Interviewer: The target is acylphosphatase from Clostridium: MVRYYIIVDGRVQGVGFRFFCTMTARKYDLTGWVRNMENGMVEMEVQGDDSSITKYIKDIKKGNRFIRVDELYQKKIEILPNERTFTEKY

The starting binder is an antibody Fv: VH: QVQLQESGPGLVKPSETLSLTCTVSGFFDDSHSWHWVRQAPGKGLEWLGVIRPGGLTFYNTPFTSRLTISVDTSKNQFSLKLSSVTAADTAVYYCARAKLTQLDHWGQGTLVTVSS VL: EIVLTQSPDFQSVTPKEKVTITCRASQSSIDFLHWYQQKPDQSPKLLIKHVSERQSGIPSRFSGSGSGTDFTLTINSLEAEDAATYYCQQFLGAIFTFGQGTKLEIK

Co-folded model of the target and the binder:
């Protein structure tokens, strides 16, 4: 069980990226949240199994035909006990 | 390696528009963000704003009504326009590149003096 | 309002001494606190990123530490070429904020 703070830059706002992150997180049974930043970046926290988070990060970096991830920063952070959902924040 | 160079008039009259261009040589990468920072004589660094991939801009609060940052990717340039200048806008102006949250490449700076 | 307060504003130092510069942020951020060096008549240069990570090419005598709102830049065994003004910078709320600077002079 690990938790990461992640910030992403690229073509990541207005292209369905938060929904993509949410669906991908649920695919791997991850909890956390994702939010647009005012400067055009996207920030998130993700928590779950270490190998699942590795797969999650690989998938979001790949993006899709509308989503382009140019840069990604990740930092391991303290876990939140009893988190059960992955949500979009606004 | 990316290199940044500021250019523009060194003297601007009060109430007019300060206009600068930053030319990026080597790797102009539209996946990074491009910033303007200034430094009044004998003072510290002041962040002005950024233009990001896709043309999105974000300005420091005191400058939101006077500042425009734009990009011309065909020329590998981004520009600053600061309207209604006063003597308080006299400074060395730097262009810079950020990797996410830190400014990892800087131009050499250009002094702009606001004076009659 | 995000404010970074550096201490001291100015310090006169002797070569080979250990120098400590502090930066206090008015609000906590993750690790988006960075340090820059600006030598006289030069552009700023990124020195330390993400609190403690030296930028490529920066000598090992420079180190950063801290967490929360309190951060420190340390220069072990100061060299004459380290005479400069040092700035901390925080990224928070989409804003880039600089501290007021700390000027080091060599005795």
């Amino acid at each position: 069980m690990v938790r990461y703070y992640i910030i992403v830059d690229g073509r990541v706002q207005g292209v369905g990226f938060r929904f993509f992150c949410t669906m991908t997180a649920r695919k791997y049974d991850l909890t956390g949240w994702v939010r647009n930043m005012e400067n055009g970046m996207v920030e998130m926290e993700v928590q779950g199994d270490d190998s699942s988070i590795t797969k999650y990060i690989k998938d979001i970096k790949k993006g899709n035909r509308f989503i382009r991830v140019d840069e990604l920063y990740q930092k391991k952070i303290e876990i939140l006990p009893n988190e059960r959902t992955f949500t979009e924040k606004y | 390696q990316v290199q940044l160079q500021e250019s523009g008039p060194g003297l601007v009259k009060p109430s007019e528009t300060l206009s600068l261009t930053c030319t990026v040589s080597g790797f102009f990468d539209d996946s990074h963000s491009w910033h303007w920072v200034r430094q009044a004589p004998g003072k510290g660094l002041e962040w002005l704003g950024v233009i990001r991939p896709g043309g999105l801009t974000f300005y420091n609060t005191p400058f939101t009504s006077r500042l425009t940052i734009s990009v011309d990717t065909s020329k590998n340039q981004f520009s600053l326009k600061l309207s209604s200048v006063t003597a308080a806008d006299t400074a060395v102006y730097y262009c810079a590149r950020a990797k996410l949250t830190q400014l990892d490449h800087w131009g050499q700076g250009t002094l702009v003096t606001v004076s009659s | 309002e995000i404010v970074l307060t550096q201490s001291p504003d100015f310090q006169s130092v002797t070569p080979k001494e250990k120098v400590t510069i502090t930066c206090r942020a008015s609000q906590s951020s993750i690790d988006f606190l960075h340090w820059y060096q600006q030598k006289p008549d030069q552009s700023p240069k990124l020195l330390i990123k993400h609190v403690s990570e030296r930028q490529s090419g920066i000598p090992s005598r420079f180190s950063g530490s801290g967490s929360g709102t309190d951060f420190t830049l340390t220069i072990n065994s100061l060299e004459a070429e380290d005479a400069a003004t040092y700035y901390c910078q925080q990224f928070l709320g989409a804003i880039f904020t600089f501290g007021q600077g700390t000027k080091l002079e060599i005795k």

Where do they meet?

Designer: Mostly on the target's strands. Tyr5, Ile7, Met37, Met41 and Tyr73 offer aromatic and hydrophobic surface, accompanied by charged Asp9, Arg68, Asp70, Glu71 and Lys75, and a loop bearing Glu38 and Asn39. Target residues have no prefix, while H: and L: mark the antibody's heavy and light chains, each numbered sequentially. All structures and binding effects here are computed, not measured.

Interviewer: What happens with H:arginine 52 to glutamine and L:aspartate 31 to tryptophan?

Designer: Predicted binding is greatly reduced. Originally, H:Arg52 forms a salt bridge with Asp9 and a hydrogen bond to the Asn39 backbone, while L:Asp31 pairs with Lys75. The mutant cannot be placed reliably. Removing both charges is a plausible cause, but their shares cannot be separated.

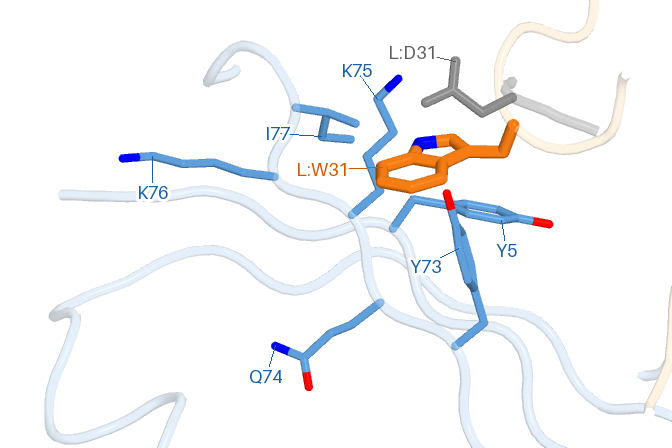
L:aspartate 31 to tryptophan, overlaid on the earlier pose, with the old side chain gray, the new one orange, and target residues including Tyr73 and Lys75 blue. Throughout, dashed lines are the polar contacts of just the one model drawn; only those that persist from model to model count as bonds in the text.

Interviewer: And L:isoleucine 30 to leucine with L:aspartate 31 to glutamate?

Designer: The calculation strongly disfavors them. L:Ile30 rests against Tyr5, beside the salt bridge from L:Asp31 to Lys75. Both replacements preserve chemical character, yet no dependable pose emerges, suggesting that branching or reach matters in this loop.

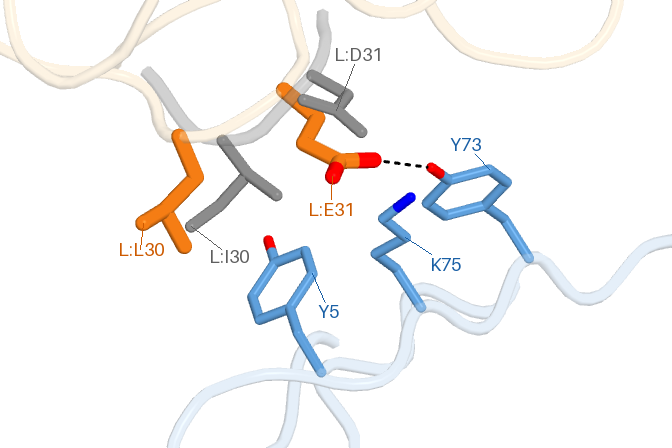
L:isoleucine 30 to leucine and L:aspartate 31 to glutamate, with Tyr5, Tyr73 and Lys75.

Interviewer: What about H:serine 31 to arginine and H:phenylalanine 58 to tyrosine?

Designer: Predicted binding is improved, making this the best design so far. The positions keep their respective partners, Asp70 and Glu38, and L:Phe91 gains contact with Ile7. Arginine may suit acidic Asp70 despite approaching positive Arg68, while tyrosine retains the ring against Glu38. Either replacement could be responsible.

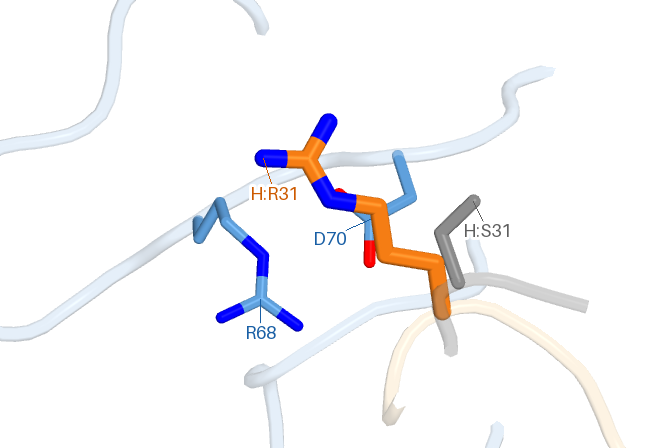
H:serine 31 to arginine, with Arg68 and Asp70.

Interviewer: From there, H:lysine 99 to asparagine and L:histidine 50 to isoleucine?

Designer: This mutant is predicted to bind far worse. H:Lys99 lies against Glu71 and L:His50 against Tyr73, but their replacements cannot be located with confidence. Losing a positive charge beside an acid, a ring beside a ring, or both may explain it.

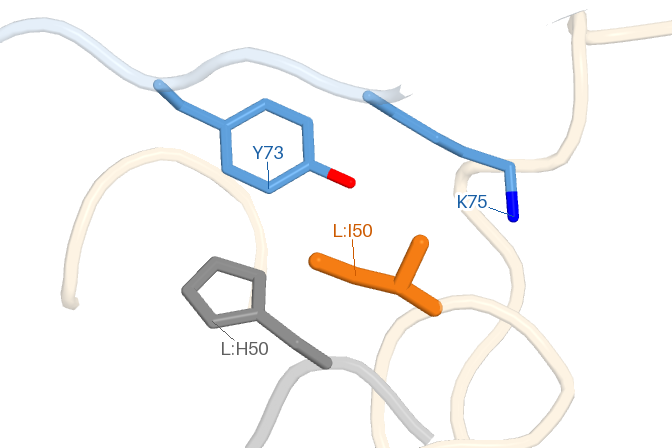
L:histidine 50 to isoleucine, with Tyr73 and Lys75.

Interviewer: How do H:arginine 52 to phenylalanine and H:leucine 56 to phenylalanine fare?

Designer: They are predicted to be very damaging. H:Arg52 engages Asp9, Asn39 and Gly40, and H:Leu56 leans on Asn39. The new arrangement is uncertain, but phenylalanine cannot supply arginine's salt bridge or hydrogen bond, and two rings may crowd this turn.

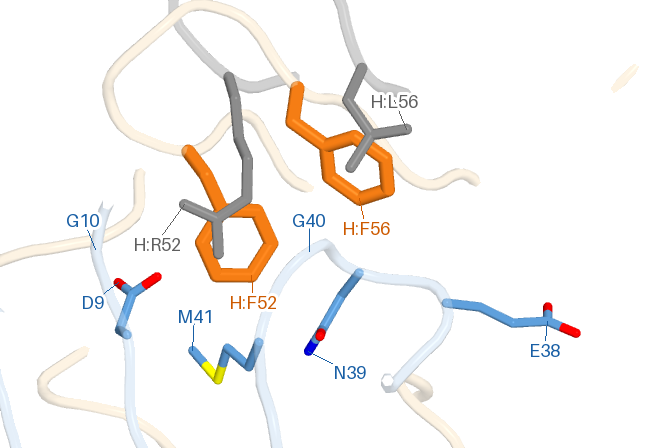
H:arginine 52 and H:leucine 56, each to phenylalanine, with Asp9, Asn39 and Gly40.

Interviewer: And H:arginine 52 to tyrosine with L:phenylalanine 32 to leucine?

Designer: Predicted binding is sharply reduced, with no trustworthy pose. Tyrosine lacks the charge that pairs H:Arg52 with Asp9, while leucine removes the ring that L:Phe32 sets against Tyr5, Ile7 and Tyr73. This pair alone cannot show which matters.

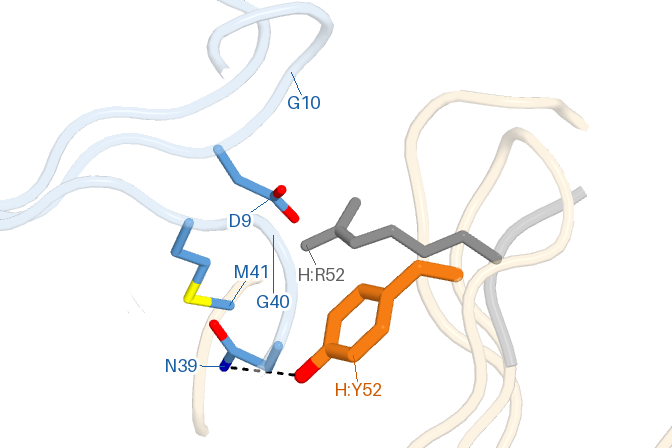
H:arginine 52 to tyrosine, with Asp9, Asn39 and Gly40.

Interviewer: What does L:phenylalanine 32 to leucine do alone?

Designer: It is predicted to bind far better and is carried forward. Leucine keeps Ile7 and Tyr73 but gives up Tyr5. Tyr73 now hydrogen-bonds to the L:Ile30 backbone instead of engaging L:Asp31, and L:Phe91 leaves Ile7. The smaller side chain may let the loop settle more comfortably around Tyr73. This also points to the H:Arg52 replacement as the previous mutant's problem.

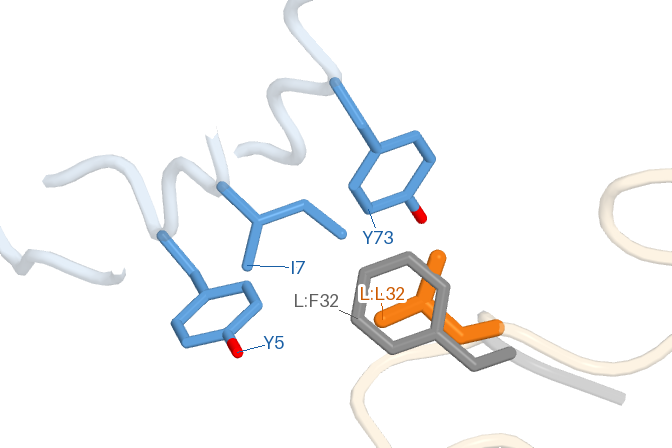
L:phenylalanine 32 to leucine, with Tyr5, Ile7 and Tyr73.

Interviewer: Next, H:aspartate 30 to lysine and H:tyrosine 58 to arginine?

Designer: The pair is strongly disfavored by the calculation. H:Asp30 forms a salt bridge with Arg68, whereas lysine only grazes it, and H:Arg31 loses its packing there too. H:Arg58 adds a salt bridge to Glu38, but that apparently cannot offset reversing the charge beside Arg68, losing the tyrosine ring, or both.

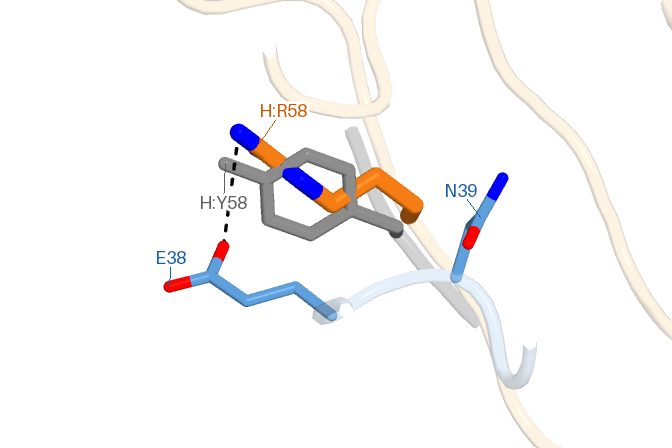
H:tyrosine 58 to arginine, with Glu38 and Asn39.

Interviewer: What about L:phenylalanine 91 to tyrosine?

Designer: It is predicted to be highly deleterious. Phenylalanine sits against Met37 and Met41; tyrosine trades both for contact and a hydrogen bond with Asn39. H:Arg52 and H:Tyr58 also gain contacts on that loop, while H:Leu56 loses Asn39 and H:Leu100 loses Ile7 and Glu71. In this design, the new polar contact seems to cost valuable hydrophobic packing.

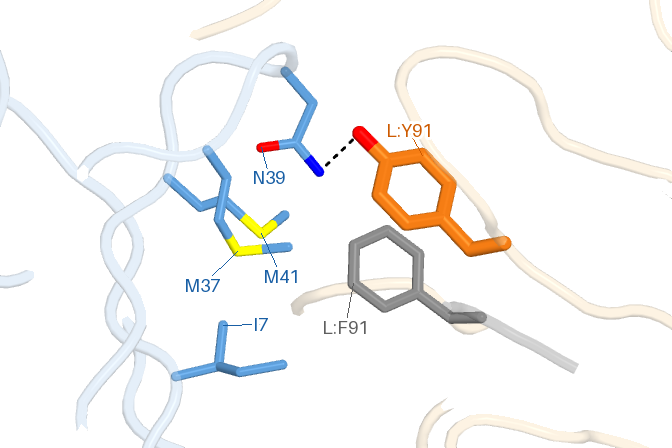
L:phenylalanine 91 to tyrosine, with Ile7, Met37, Asn39 and Met41.

Interviewer: And H:glycine 54 to serine with L:glycine 93 to asparagine?

Designer: The calculation favors this mutant, which becomes the best design so far. The contacts do not explain why: before and after, H:54 has no consistent partner and L:93 merely brushes Met37. Replacing glycine can restrict loop flexibility, but that is conjecture here.

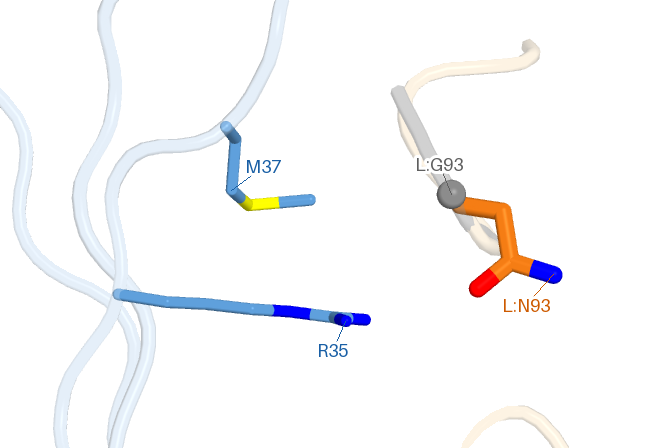
L:glycine 93 to asparagine, with Arg35 and Met37.

Interviewer: How about L:isoleucine 30 to histidine and L:phenylalanine 96 to tryptophan?

Designer: Predicted binding is essentially unchanged, so neither is kept. Histidine preserves the contacts with Tyr5 and Lys75 and the backbone hydrogen bond to Tyr73, adding Ile77. Tryptophan reaches Asn39, where phenylalanine has no lasting contact, and L:Phe91 and L:Ala94 gain interactions too. More contacts need not mean stronger predicted binding.

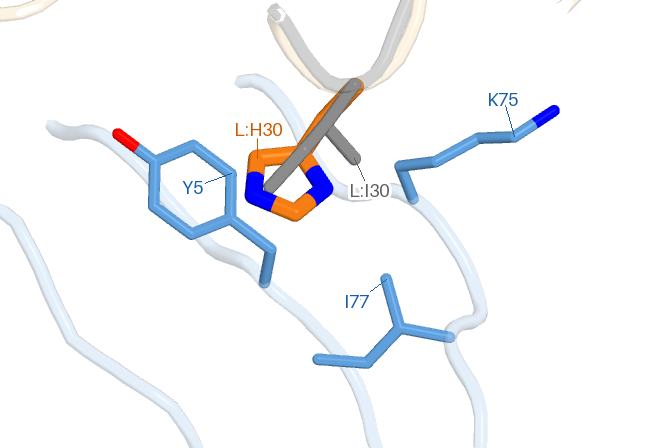
L:isoleucine 30 to histidine, with Tyr5, Lys75 and Ile77.

Interviewer: Suppose L:isoleucine 30 to histidine accompanies L:phenylalanine 91 to tyrosine?

Designer: That is predicted to be roughly neutral, and the best design so far stands. Histidine again maintains isoleucine's contacts. This time L:Tyr91 hydrogen-bonds to Asn39 while holding both methionines, although H:Leu56 loses Gly40. Retaining the methionines may be why tyrosine is tolerated now; the difference could stem from the histidine or the earlier glycine replacements.

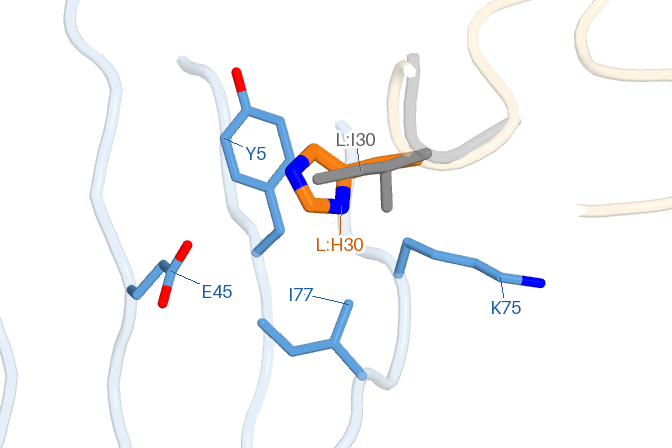
L:isoleucine 30 to histidine, with Tyr5, Glu45, Lys75 and Ile77.

Interviewer: What follows from L:leucine 32 to phenylalanine and L:asparagine 93 to aspartate?

Designer: The mutant is predicted to bind worse. Phenylalanine regains Tyr5, but Tyr73 switches its hydrogen bond from the L:Ile30 backbone back to L:Asp31, and H:Leu100 loses Glu71. That reversal supports a preference for leucine. L:Asp93, like asparagine, hardly reaches Met37, though its charge could still contribute.

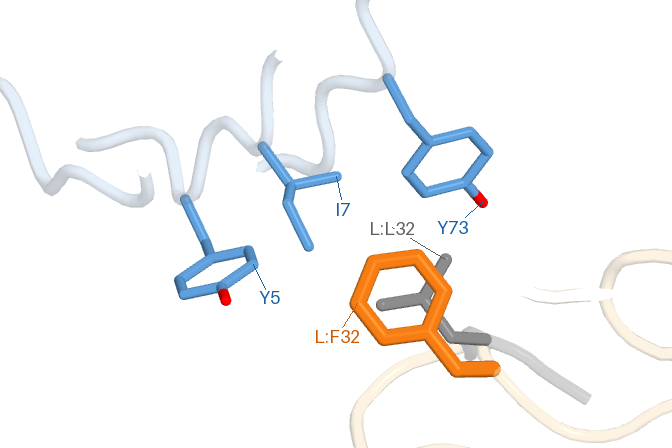
L:leucine 32 to phenylalanine, with Tyr5, Ile7 and Tyr73.

Interviewer: And H:leucine 56 to arginine with L:leucine 32 to tyrosine?

Designer: Predicted binding is greatly reduced. H:Leu56 covers Asn39 and Gly40, and L:Leu32 meets Ile7 and Tyr73; the mutant has no convincing placement. A ring at L:32 may again fit poorly, but the long, charged arginine could also be responsible.

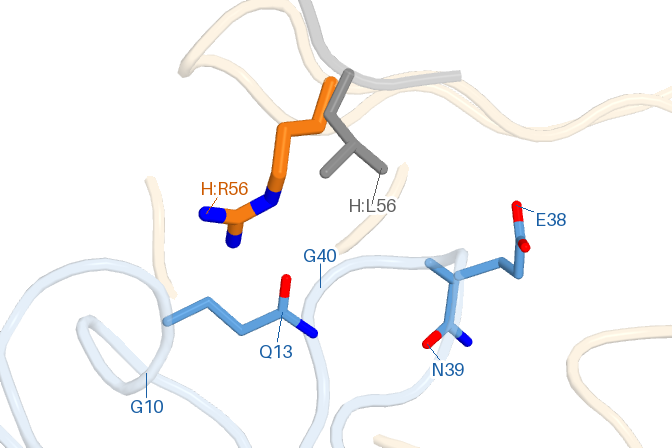
H:leucine 56 to arginine, with Gln13, Glu38, Asn39 and Gly40.

Interviewer: What about H:aspartate 30 to threonine and H:tyrosine 58 to glycine?

Designer: Together they are predicted to be very damaging. Threonine exchanges the Arg68 salt bridge for a hydrogen bond, and glycine abandons Glu38. Packing of H:Arg31 against Arg68 and H:Leu56 against Gly40 also disappears. Both mutants at this pair of positions remove the acid and the ring together, so their separate importance remains unresolved.

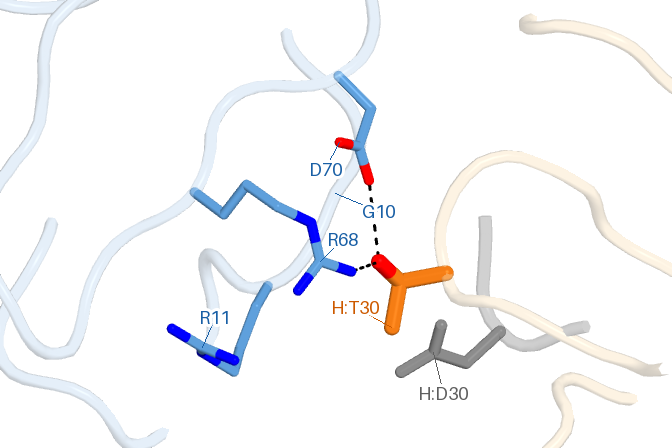
H:aspartate 30 to threonine, with Arg11, Arg68 and Asp70.

Interviewer: How do H:arginine 52 to histidine and H:lysine 99 to isoleucine fare?

Designer: The calculation heavily disfavors them and leaves the pose uncertain. In the best design so far, H:Arg52 and H:Lys99 form salt bridges with Asp9 and Glu71. Histidine is shorter and mostly neutral, and isoleucine is nonpolar, so probably neither bridge survives.

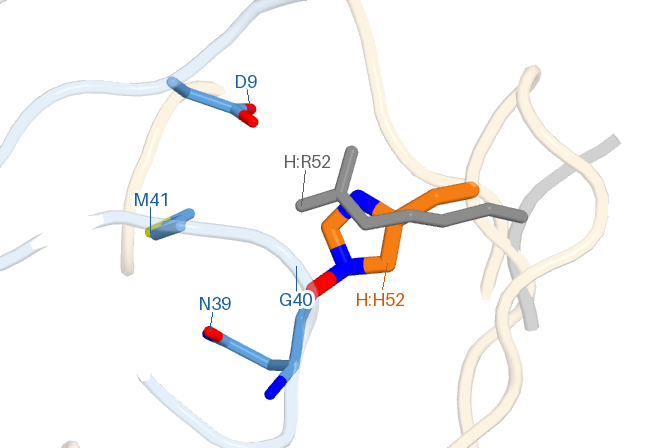
H:arginine 52 to histidine, with Asp9, Asn39, Gly40 and Met41.

Interviewer: And H:threonine 101 to valine?

Designer: It is predicted to be tolerated, with no clear gain, and is not kept. Valine sits against Ile7 and Met41, which threonine only skims, and L:Ile30 gains Ile77. However, H:Leu100 loses Tyr73 and L:Phe91 loses Met41, so packing seems merely redistributed.

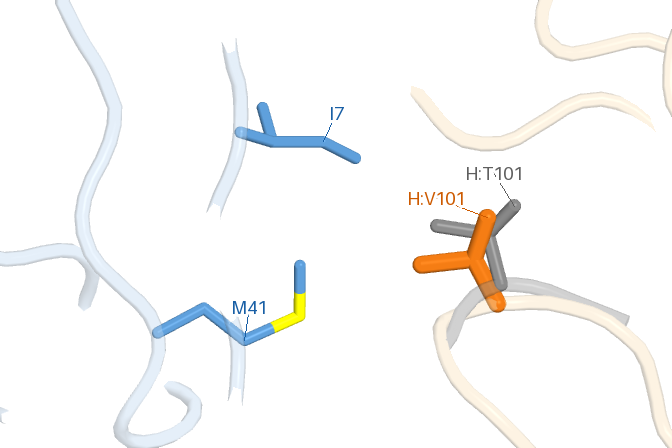
H:threonine 101 to valine, with Ile7 and Met41.

Interviewer: Which design is best overall?

Designer: The one carrying H:Arg31, H:Ser54, H:Tyr58, L:Leu32 and L:Asn93. It is predicted to bind far better than the start, with a confidently modelled interface: VH: QVQLQESGPGLVKPSETLSLTCTVSGFFDDRHSWHWVRQAPGKGLEWLGVIRPSGLTYYNTPFTSRLTISVDTSKNQFSLKLSSVTAADTAVYYCARAKLTQLDHWGQGTLVTVSS VL: EIVLTQSPDFQSVTPKEKVTITCRASQSSIDLLHWYQQKPDQSPKLLIKHVSERQSGIPSRFSGSGSGTDFTLTINSLEAEDAATYYCQQFLNAIFTFGQGTKLEIK

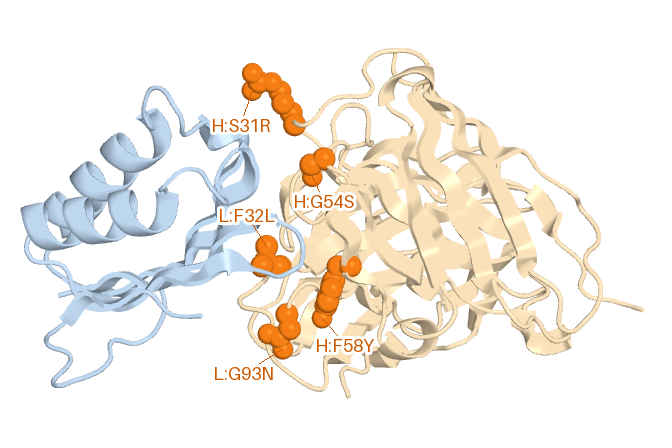
The final complex, with the target pale blue, the binder pale orange, and side chains that differ from the start as orange spheres.

Interviewer: What does this target want from a binder?

Designer: The predictions favor well-fitted hydrophobic packing supported by complementary charges. H:Leu100, L:Leu32 and L:Phe91 together cover Ile7, Met37, Met41 and Tyr73. The clearest single lesson is leucine over phenylalanine at L:32, accompanied by a backbone hydrogen bond from L:30 to Tyr73 that either isoleucine or histidine can provide.

The favored design presents positive side chains at H:31, H:52 and H:99 to Asp70, Asp9 and Glu71, and aspartates at H:30 and L:31 to Arg68 and Lys75. H:Leu56 and H:Tyr58 rest on the turn from Glu38 to Gly40, and L:His50 meets Tyr73. Most of this evidence comes from paired replacements, so individual contributions are less certain.

The predictions argue against replacing H:Arg52, removing the other salt bridges, putting a ring at L:32, or gaining a hydrogen bond at L:91 at the expense of its methionine contacts.